User: The target is a response regulatory domain-containing protein.

Target sequence: MKINEDVLLSIPNLLLGEHIKVSLNATGYEVEHVEPKDVPERISEKKWDFVIVDLGAQNPKSIDKFPDLPQSIKTIGLVTHRDARIIPVWKKKGFNCVFRADFFNDPGKFLFPEDG

Starting nanobody: QVQLQESGGGLVQAGGSLRLSCAASGNVSRIFISGWYRQAPGKEREFVASIPNSGRTNYADSVKGRFTISRDNAKNTVYLQMNSLKPEDTAVYYCAVLYRYSRFDDDETDYWGQGTQVTVSS

Co-folded model of the target and the binder:
């Protein structure tokens, strides 16, 4: 049971996005999937307990529209090597940047680190 | 660069069982998550189950406890064992995989099968 554990999820890949959403729902999180274009506004509209955003799907010009987020392991930004030059900018915004490939191979490592 | 072929669908009475198979061919070493979706007439395609290369399998609430996803890596085949079938399970079932050309690339592609019909009569 949970009620006050809200998650912003923005992973546009259908298979991965649904896999992560269902995994989080099963542990009691209330998950809202947000399209990439809507993330800058939606992330500011609510206090989120968990944020998981595929930063590779974000328009780089939208970085300035993101608020400065508190540094947190629960604010996860998925990145690829193509994002190398902008990773420091995303980190400065408050994202804990994680390679998408590492996340995809073992999402529980990053979502539930206390369990293992 | 990956082809998927579903099989195992058919007509079954409520309470019955079916096992769906999704055989993958081509460059299968680049698949890192596989899953099943279904689409009933007039409805949106919905998630059923997923199995990553490592970690936890996941299920939609509507099928949890009745359906089991599994994988045979030697045959490059993903299965969906469907037990205690209900008329509400009637749909076209699609296999899908997430495929990546390299570890460091965001040009990943979803490959989808053509679908296999499951019809559950009351």
């Amino acid at each position: 049971m949970k009620i006050n554990e809200d998650v912003l999820l923005s992973i546009p890949n259908l298979l991965l996005g649904e896999h992560i959403k269902v995994s989080l729902n099963a542990t009691g999180y209330e998950v809202e999937h947000v399209e990439p274009k809507d993330v800058p506004e939606r992330i500011s509209e609510k206090k989120w307990d968990f944020v998981i955003v595929d930063l590779g799907a974000q328009n780089p010009k939208s970085i300035d529209k993101f608020p400065d987020l508190p540094q947190s392991i629960k604010t996860i930004g998925l990145v690829t090597h193509r994002d190398a030059r902008i990773i420091p900018v995303w980190k400065k915004k408050g994202f804990n940047c994680v390679f998408r490939a590492d996340f995809f191979n073992d999402p529980g490592k990053f979502l539930f680190p206390e369990d293992g | 660069q990956v082809q998927l072929q579903e099989s195992g669908g058919g007509l079954v009475q409520a309470g019955g069982s079916l096992r769906l198979s999704c055989a993958a061919s081509g460059n299968v070493s680049r698949i890192f998550i596989s899953g099943w979706y279904r689409q009933a007439p007039g409805k949106e395609r919905e998630f059923v189950a997923s199995i990553p290369n490592s970690g936890r399998t996941n299920y939609a609430d509507s099928v949890k406890g009745r359906f089991t996803i599994s994988r045979d890596n030697a045959k490059n085949t993903v299965y969906l064992q469907m037990n205690s079938l209900k008329p509400e399970d009637t749909a076209v079932y699609y296999c899908a995989v997430l495929y990546r050309y390299s570890r460091f690339d965001d040009d990943e592609t979803d490959y989808w099968g053509q679908g296999t019909q499951v019809t559950v009569s009351s």

Model: Every structure and outcome here comes from prediction, not from measurement.

User: Numbering each chain sequentially, round 1 makes Y59F in the binder's CDR2 and D105E in CDR3. What happens?

Model: The starting design, our reference, has no reliable pose to read contacts from. The variant ties with it in silico and is also not placed confidently.

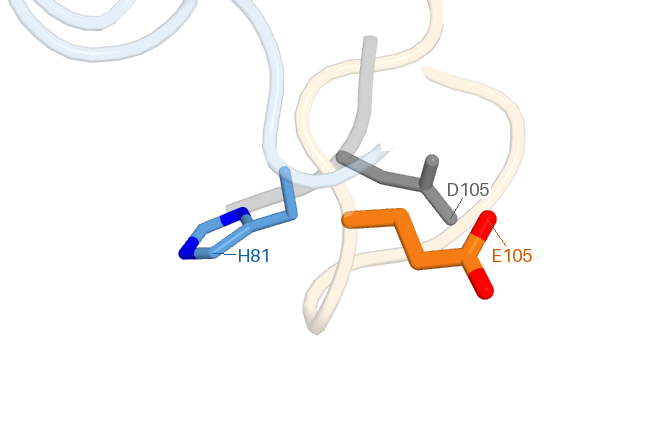
D105E near target H81, with the old binder overlaid on the new pose (old side chain gray, new orange, target blue). Throughout, dashed lines are the polar contacts of just the one model drawn; some don't hold up in repeat predictions, and the text doesn't count them.

User: Round 2 pairs D105E with S54D in CDR2.

Model: Performance is again about level. The pose stays uncertain, and the reference stands.

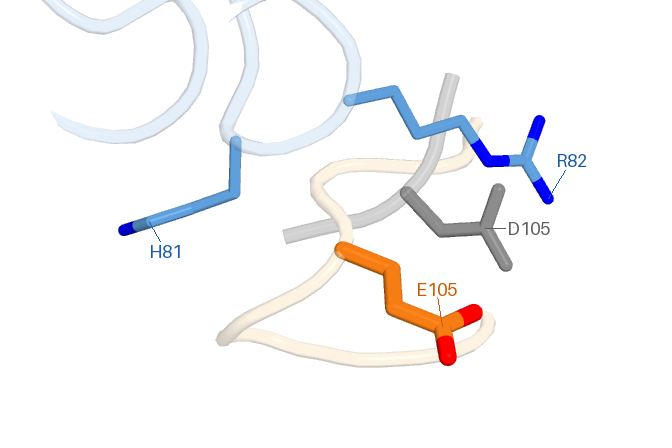
D105E beside target H81 and R82.

User: What about round 3, N58F in CDR2 and F104W in CDR3?

Model: It roughly matches the reference. The larger side chains bring no dependable pose to interpret.

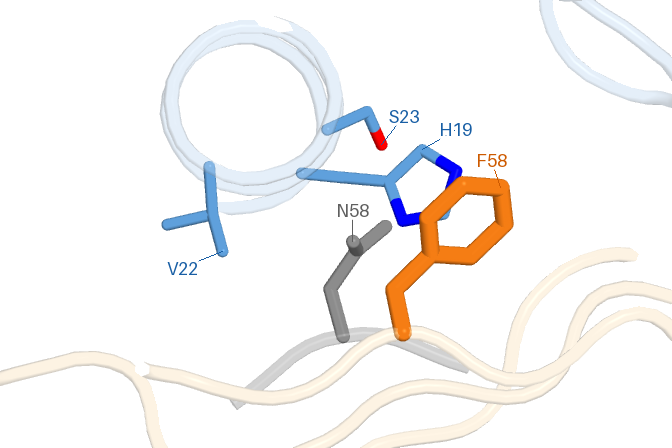
N58F with target H19, V22 and S23.

User: Round 4 makes D107E and D110N, both in CDR3.

Model: This pair outperforms the start in silico and becomes the reference. N110 hydrogen-bonds to target N13, while E107 has no consistent partner. A neutral amide may suit that loop better than a carboxylate, though neither change is tested alone.

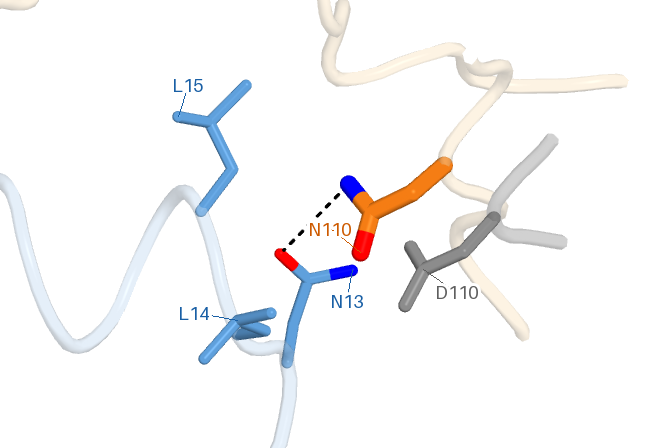
D110N with target N13, L14 and L15.

User: Round 5 tries I33P in CDR1 and N53S in CDR2.

Model: I33 rests against target L16 and H19, and N53 grazes target N105. The variant underperforms in silico, and its pose becomes uncertain. Proline may remove useful hydrophobic packing or distort the loop, but N53S could contribute.

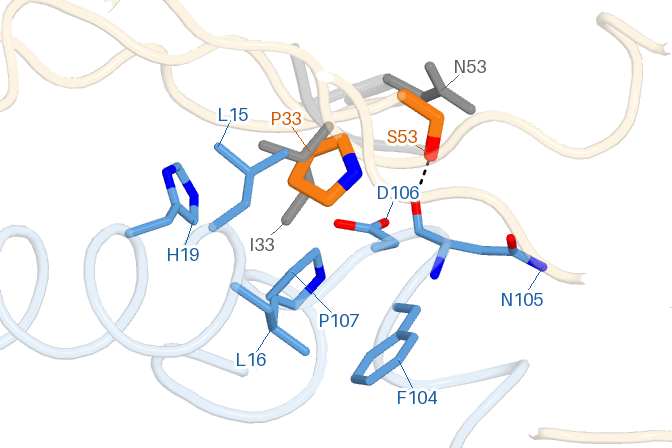
I33P and N53S with target L16, H19 and N105.

User: How do R56S and Y59W, both in CDR2, fare in round 6?

Model: R56 skims target H19, S23, T27, F112 and D115, and Y59 just reaches target V22. The result is a tie. S56 brushes only H19 and W59 still skims V22, suggesting that neither position contributes much here.

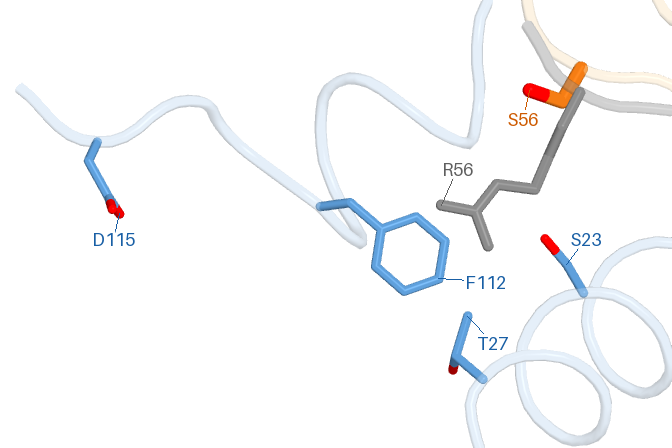
R56S with target S23, T27, F112 and D115.

User: Round 7 combines F32R in CDR1 with N110D.

Model: F32 lies against target F104 and N105, and N110 bonds to target N13. In silico the combination underperforms, leaving no trustworthy pose. A charge beside the target's aromatic ring, the lost amide, or both could be responsible.

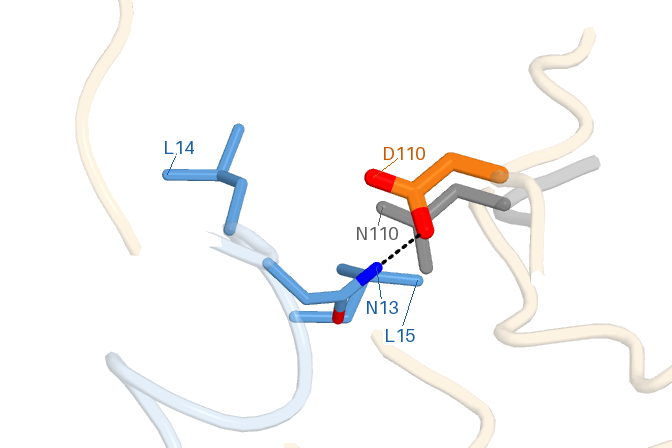
N110D beside target N13, L14 and L15.

User: Round 8 puts N110D with R56K instead.

Model: These replace the partner of target N13 and the loosely engaged arginine. The design underperforms and cannot be placed reliably. Since position 56 tolerates serine in round 6, restoring D110 is the likelier cause.

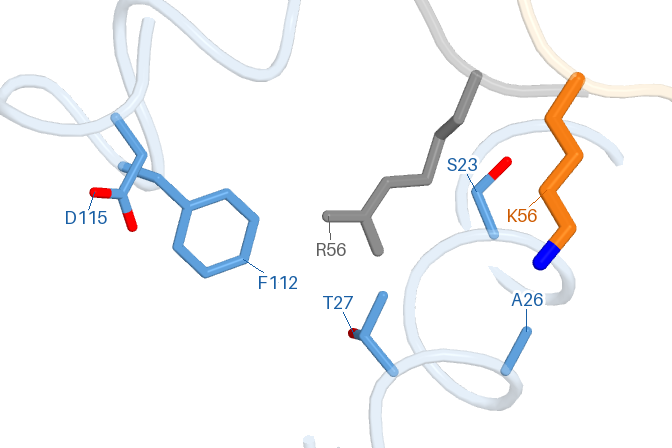
R56K near target S23, A26, T27, F112 and D115.

User: And F32L with R56Y in round 9?

Model: F32 meets target F104 and N105, while R56 makes only glancing contacts. The variant runs level with the reference. L32 keeps target F104, Y56 grazes target H19, and framework Y37 gains a hydrogen bond to the target's L14 backbone. Position 32 apparently needs no aromatic ring.

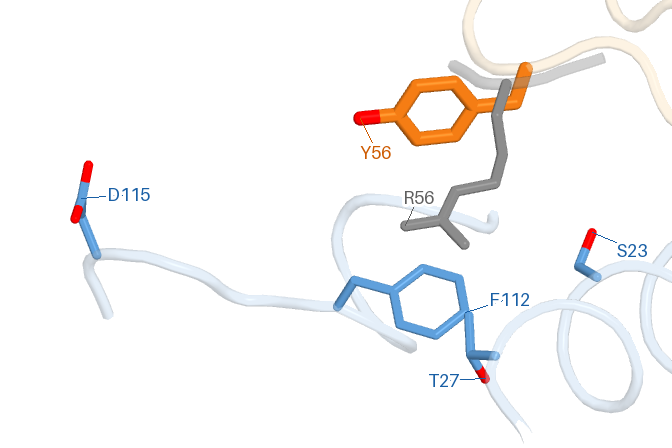
R56Y with target S23, T27, F112 and D115.

User: Round 10 makes F32V and N58A.

Model: F32 contacts target F104 and N105. N58 sits against target H19, V22 and S23, hydrogen-bonding to H19 and S23. This design outperforms the reference by a wide margin in silico and replaces it.

V32 retains target F104, and A58 retains only target V22. Elsewhere, E107 gains a salt bridge to target R82, and I33 leaves target L16. Smaller side chains may let the binder settle better despite the lost hydrogen bonds, but the credit cannot be divided.

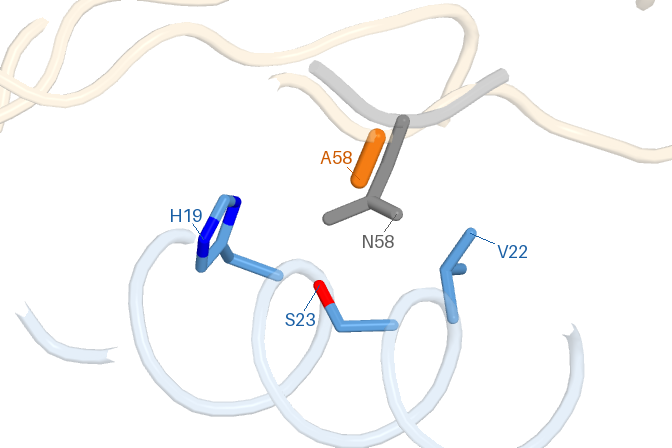
N58A with target H19, V22 and S23.

User: What do S50T and R56K, in CDR2, do in round 11?

Model: S50 touches and hydrogen-bonds to target H19. R56 now lies against target F112 and forms a salt bridge with target D115. The pair underperforms in silico. T50 keeps the serine's contacts, whereas K56 merely brushes H19. Binder I33, A96 and L98 gain packing with target L16, L15 and N13, respectively. The lost bridge or threonine's extra methyl may outweigh those gains.

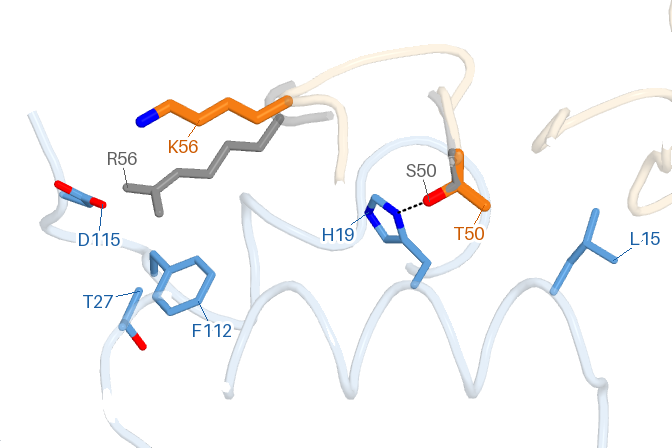
S50T and R56K with target H19, F112 and D115.

User: Round 12 changes CDR3 with F104L and T109D.

Model: Binder F104 hydrogen-bonds through its backbone to target H81, and T109 grazes target N13. Performance is essentially unchanged. L104 only skims H81 and D109 still grazes N13, so that backbone bond seems dispensable.

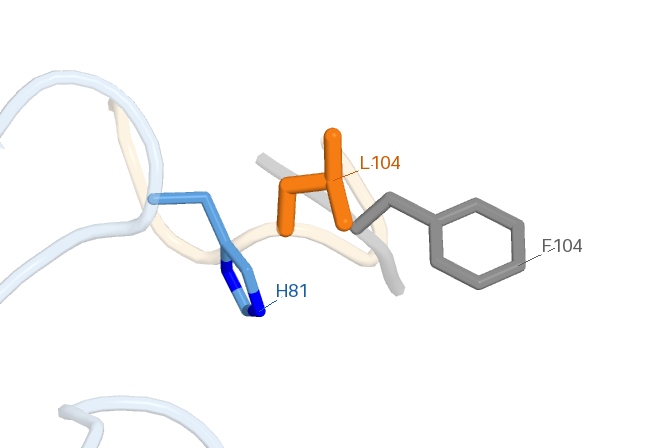
Binder F104L beside target H81.

User: Round 13 pairs R56K with Y59I.

Model: R56 engages target F112 and D115, while Y59 brushes target V22. The two designs come out about even. K56 loses both partners, I59 still brushes V22, and A58 gains packing with target H19. Losing the bridge is tolerated here, which points toward S50T as the problem in round 11.

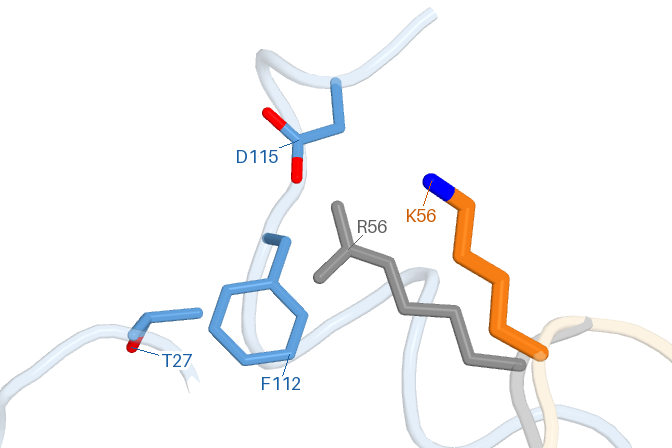
R56K with target T27, F112 and D115.

User: And S50M with R56K in round 14?

Model: S50 bonds to target H19, and R56 bridges to target D115. The variant underperforms heavily in silico. M50 presses against target E18, H19 and V22 without the hydrogen bond, and K56 has no stable contact. Binder P52 loses target H19 and P107, while I33 shifts from target L15 to H19 and F104. Bulk at position 50 probably displaces the binder along this helix, consistent with the threonine result.

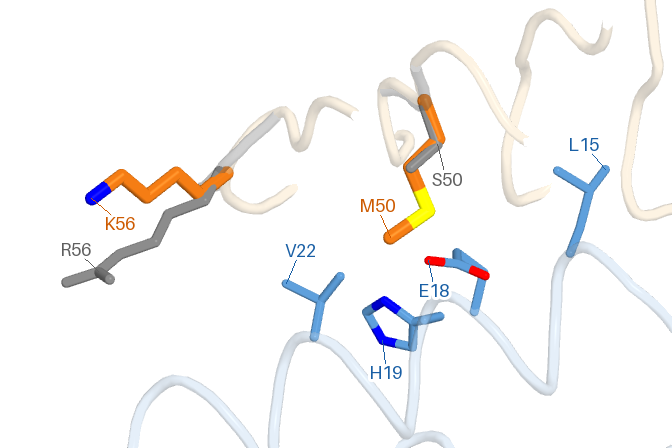
S50M and R56K near target L15, E18, H19 and V22, with the old binder overlaid on the new pose.

User: Round 15 makes R103G and D106I in CDR3.

Model: R103 just reaches target A101. Binder D106 sits against target T80 and R100 and bonds to the target's H81 backbone. The outcome is a draw. G103 makes no lasting contact, while I106 meets target R82 and bonds through its backbone to target R100. New packing by binder I33, A58 and F104 may offset the lost contacts.

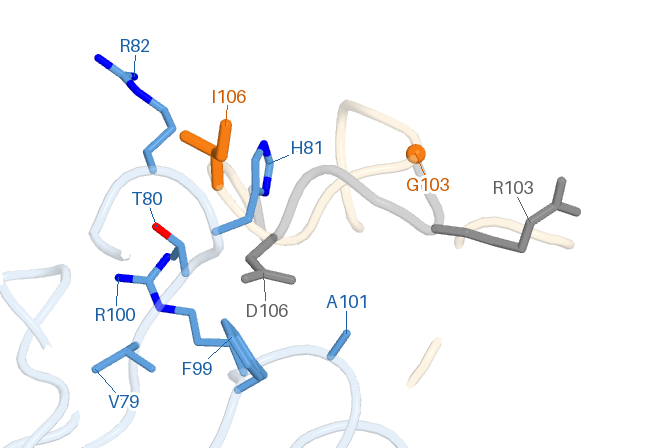
D106I and R103G with target T80, H81, R82, R100 and A101.

User: Round 16 combines S54D with E108A in CDR3.

Model: S54 shares a backbone hydrogen bond with target N105 and touches target D106. E108 bridges to target R100 and contacts target F104, but sits near the target's negatively charged D54. The variant outperforms in silico and is carried forward as the reference.

A108 keeps target F104. Binder D54 bonds to the target's G108 backbone, although it approaches the like charge of target D106. Binder L98, R100 and F104 gain contacts with target L16, N105 and H81, respectively, and L98 leaves target F104. Relieving repulsion at position 108 may help, as may the new bonds.

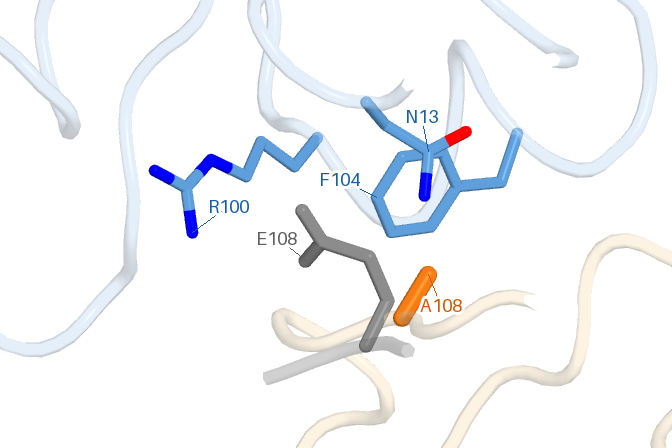
E108A with target N13, R100 and F104.

User: Round 17 tries P52H in CDR2 and D106Y.

Model: P52 rests on target H19. Binder D106 contacts target T80 and hydrogen-bonds to target H81 and R100. In silico, this design underperforms by a large margin. H52 instead meets target F104, N105 and P107. Y106 keeps its backbone bond to target R100 but trades T80 and H81 for target A101 and F104. Binder S50 loses its packing with target H19, and E107 its bridge to target R100. The larger rings may shift both loops, though their effects cannot be separated.

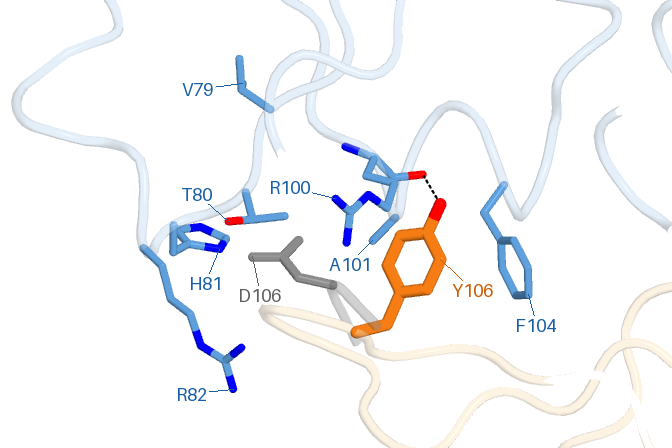
D106Y with target T80, H81, R100, A101 and F104.

User: Which design is best overall, and what does this target want?

Model: The round 16 design, carrying F32V, S54D, N58A, D107E, E108A and D110N, far outperforms the start in silico and has a confidently predicted interface.

Its sequence: QVQLQESGGGLVQAGGSLRLSCAASGNVSRIVISGWYRQAPGKEREFVASIPNDGRTAYADSVKGRFTISRDNAKNTVYLQMNSLKPEDTAVYYCAVLYRYSRFDDEATNYWGQGTQVTVSS

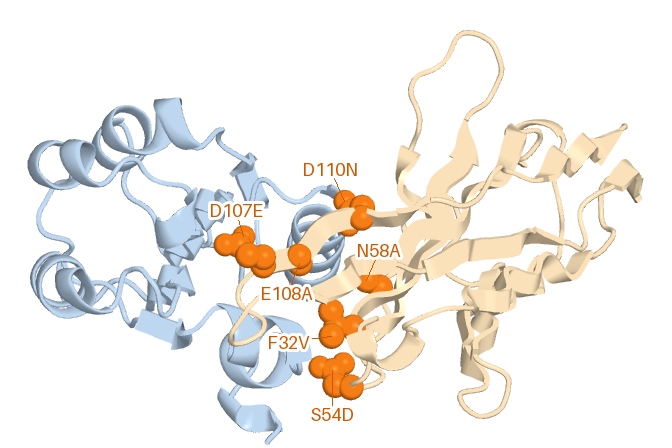
The final complex, with the target pale blue, the binder pale orange and changed side chains as orange spheres.

The predictions favor hydrophobic cover for the target's L14 to V22 helix, supplied by binder I33, Y37, F47, P52, A58, L98 and W112, with a small S50 hydrogen-bonding to target H19. Compact nonpolar residues at binder 32 and 108 suit target F104.

Around that core, they favor polar partners: binder N110 for target N13, D106 for target H81, E107 for target R82 and R100, and D54 for the target's G108 backbone. Binder positions 56, 59, 103, 104 and 109 appear more forgiving.

They disfavor extra bulk at binder 50 and aspartate at 110, along with designs carrying I33P, F32R, or P52H with D106Y. Because every change comes in a pair, these single-position preferences remain inferences.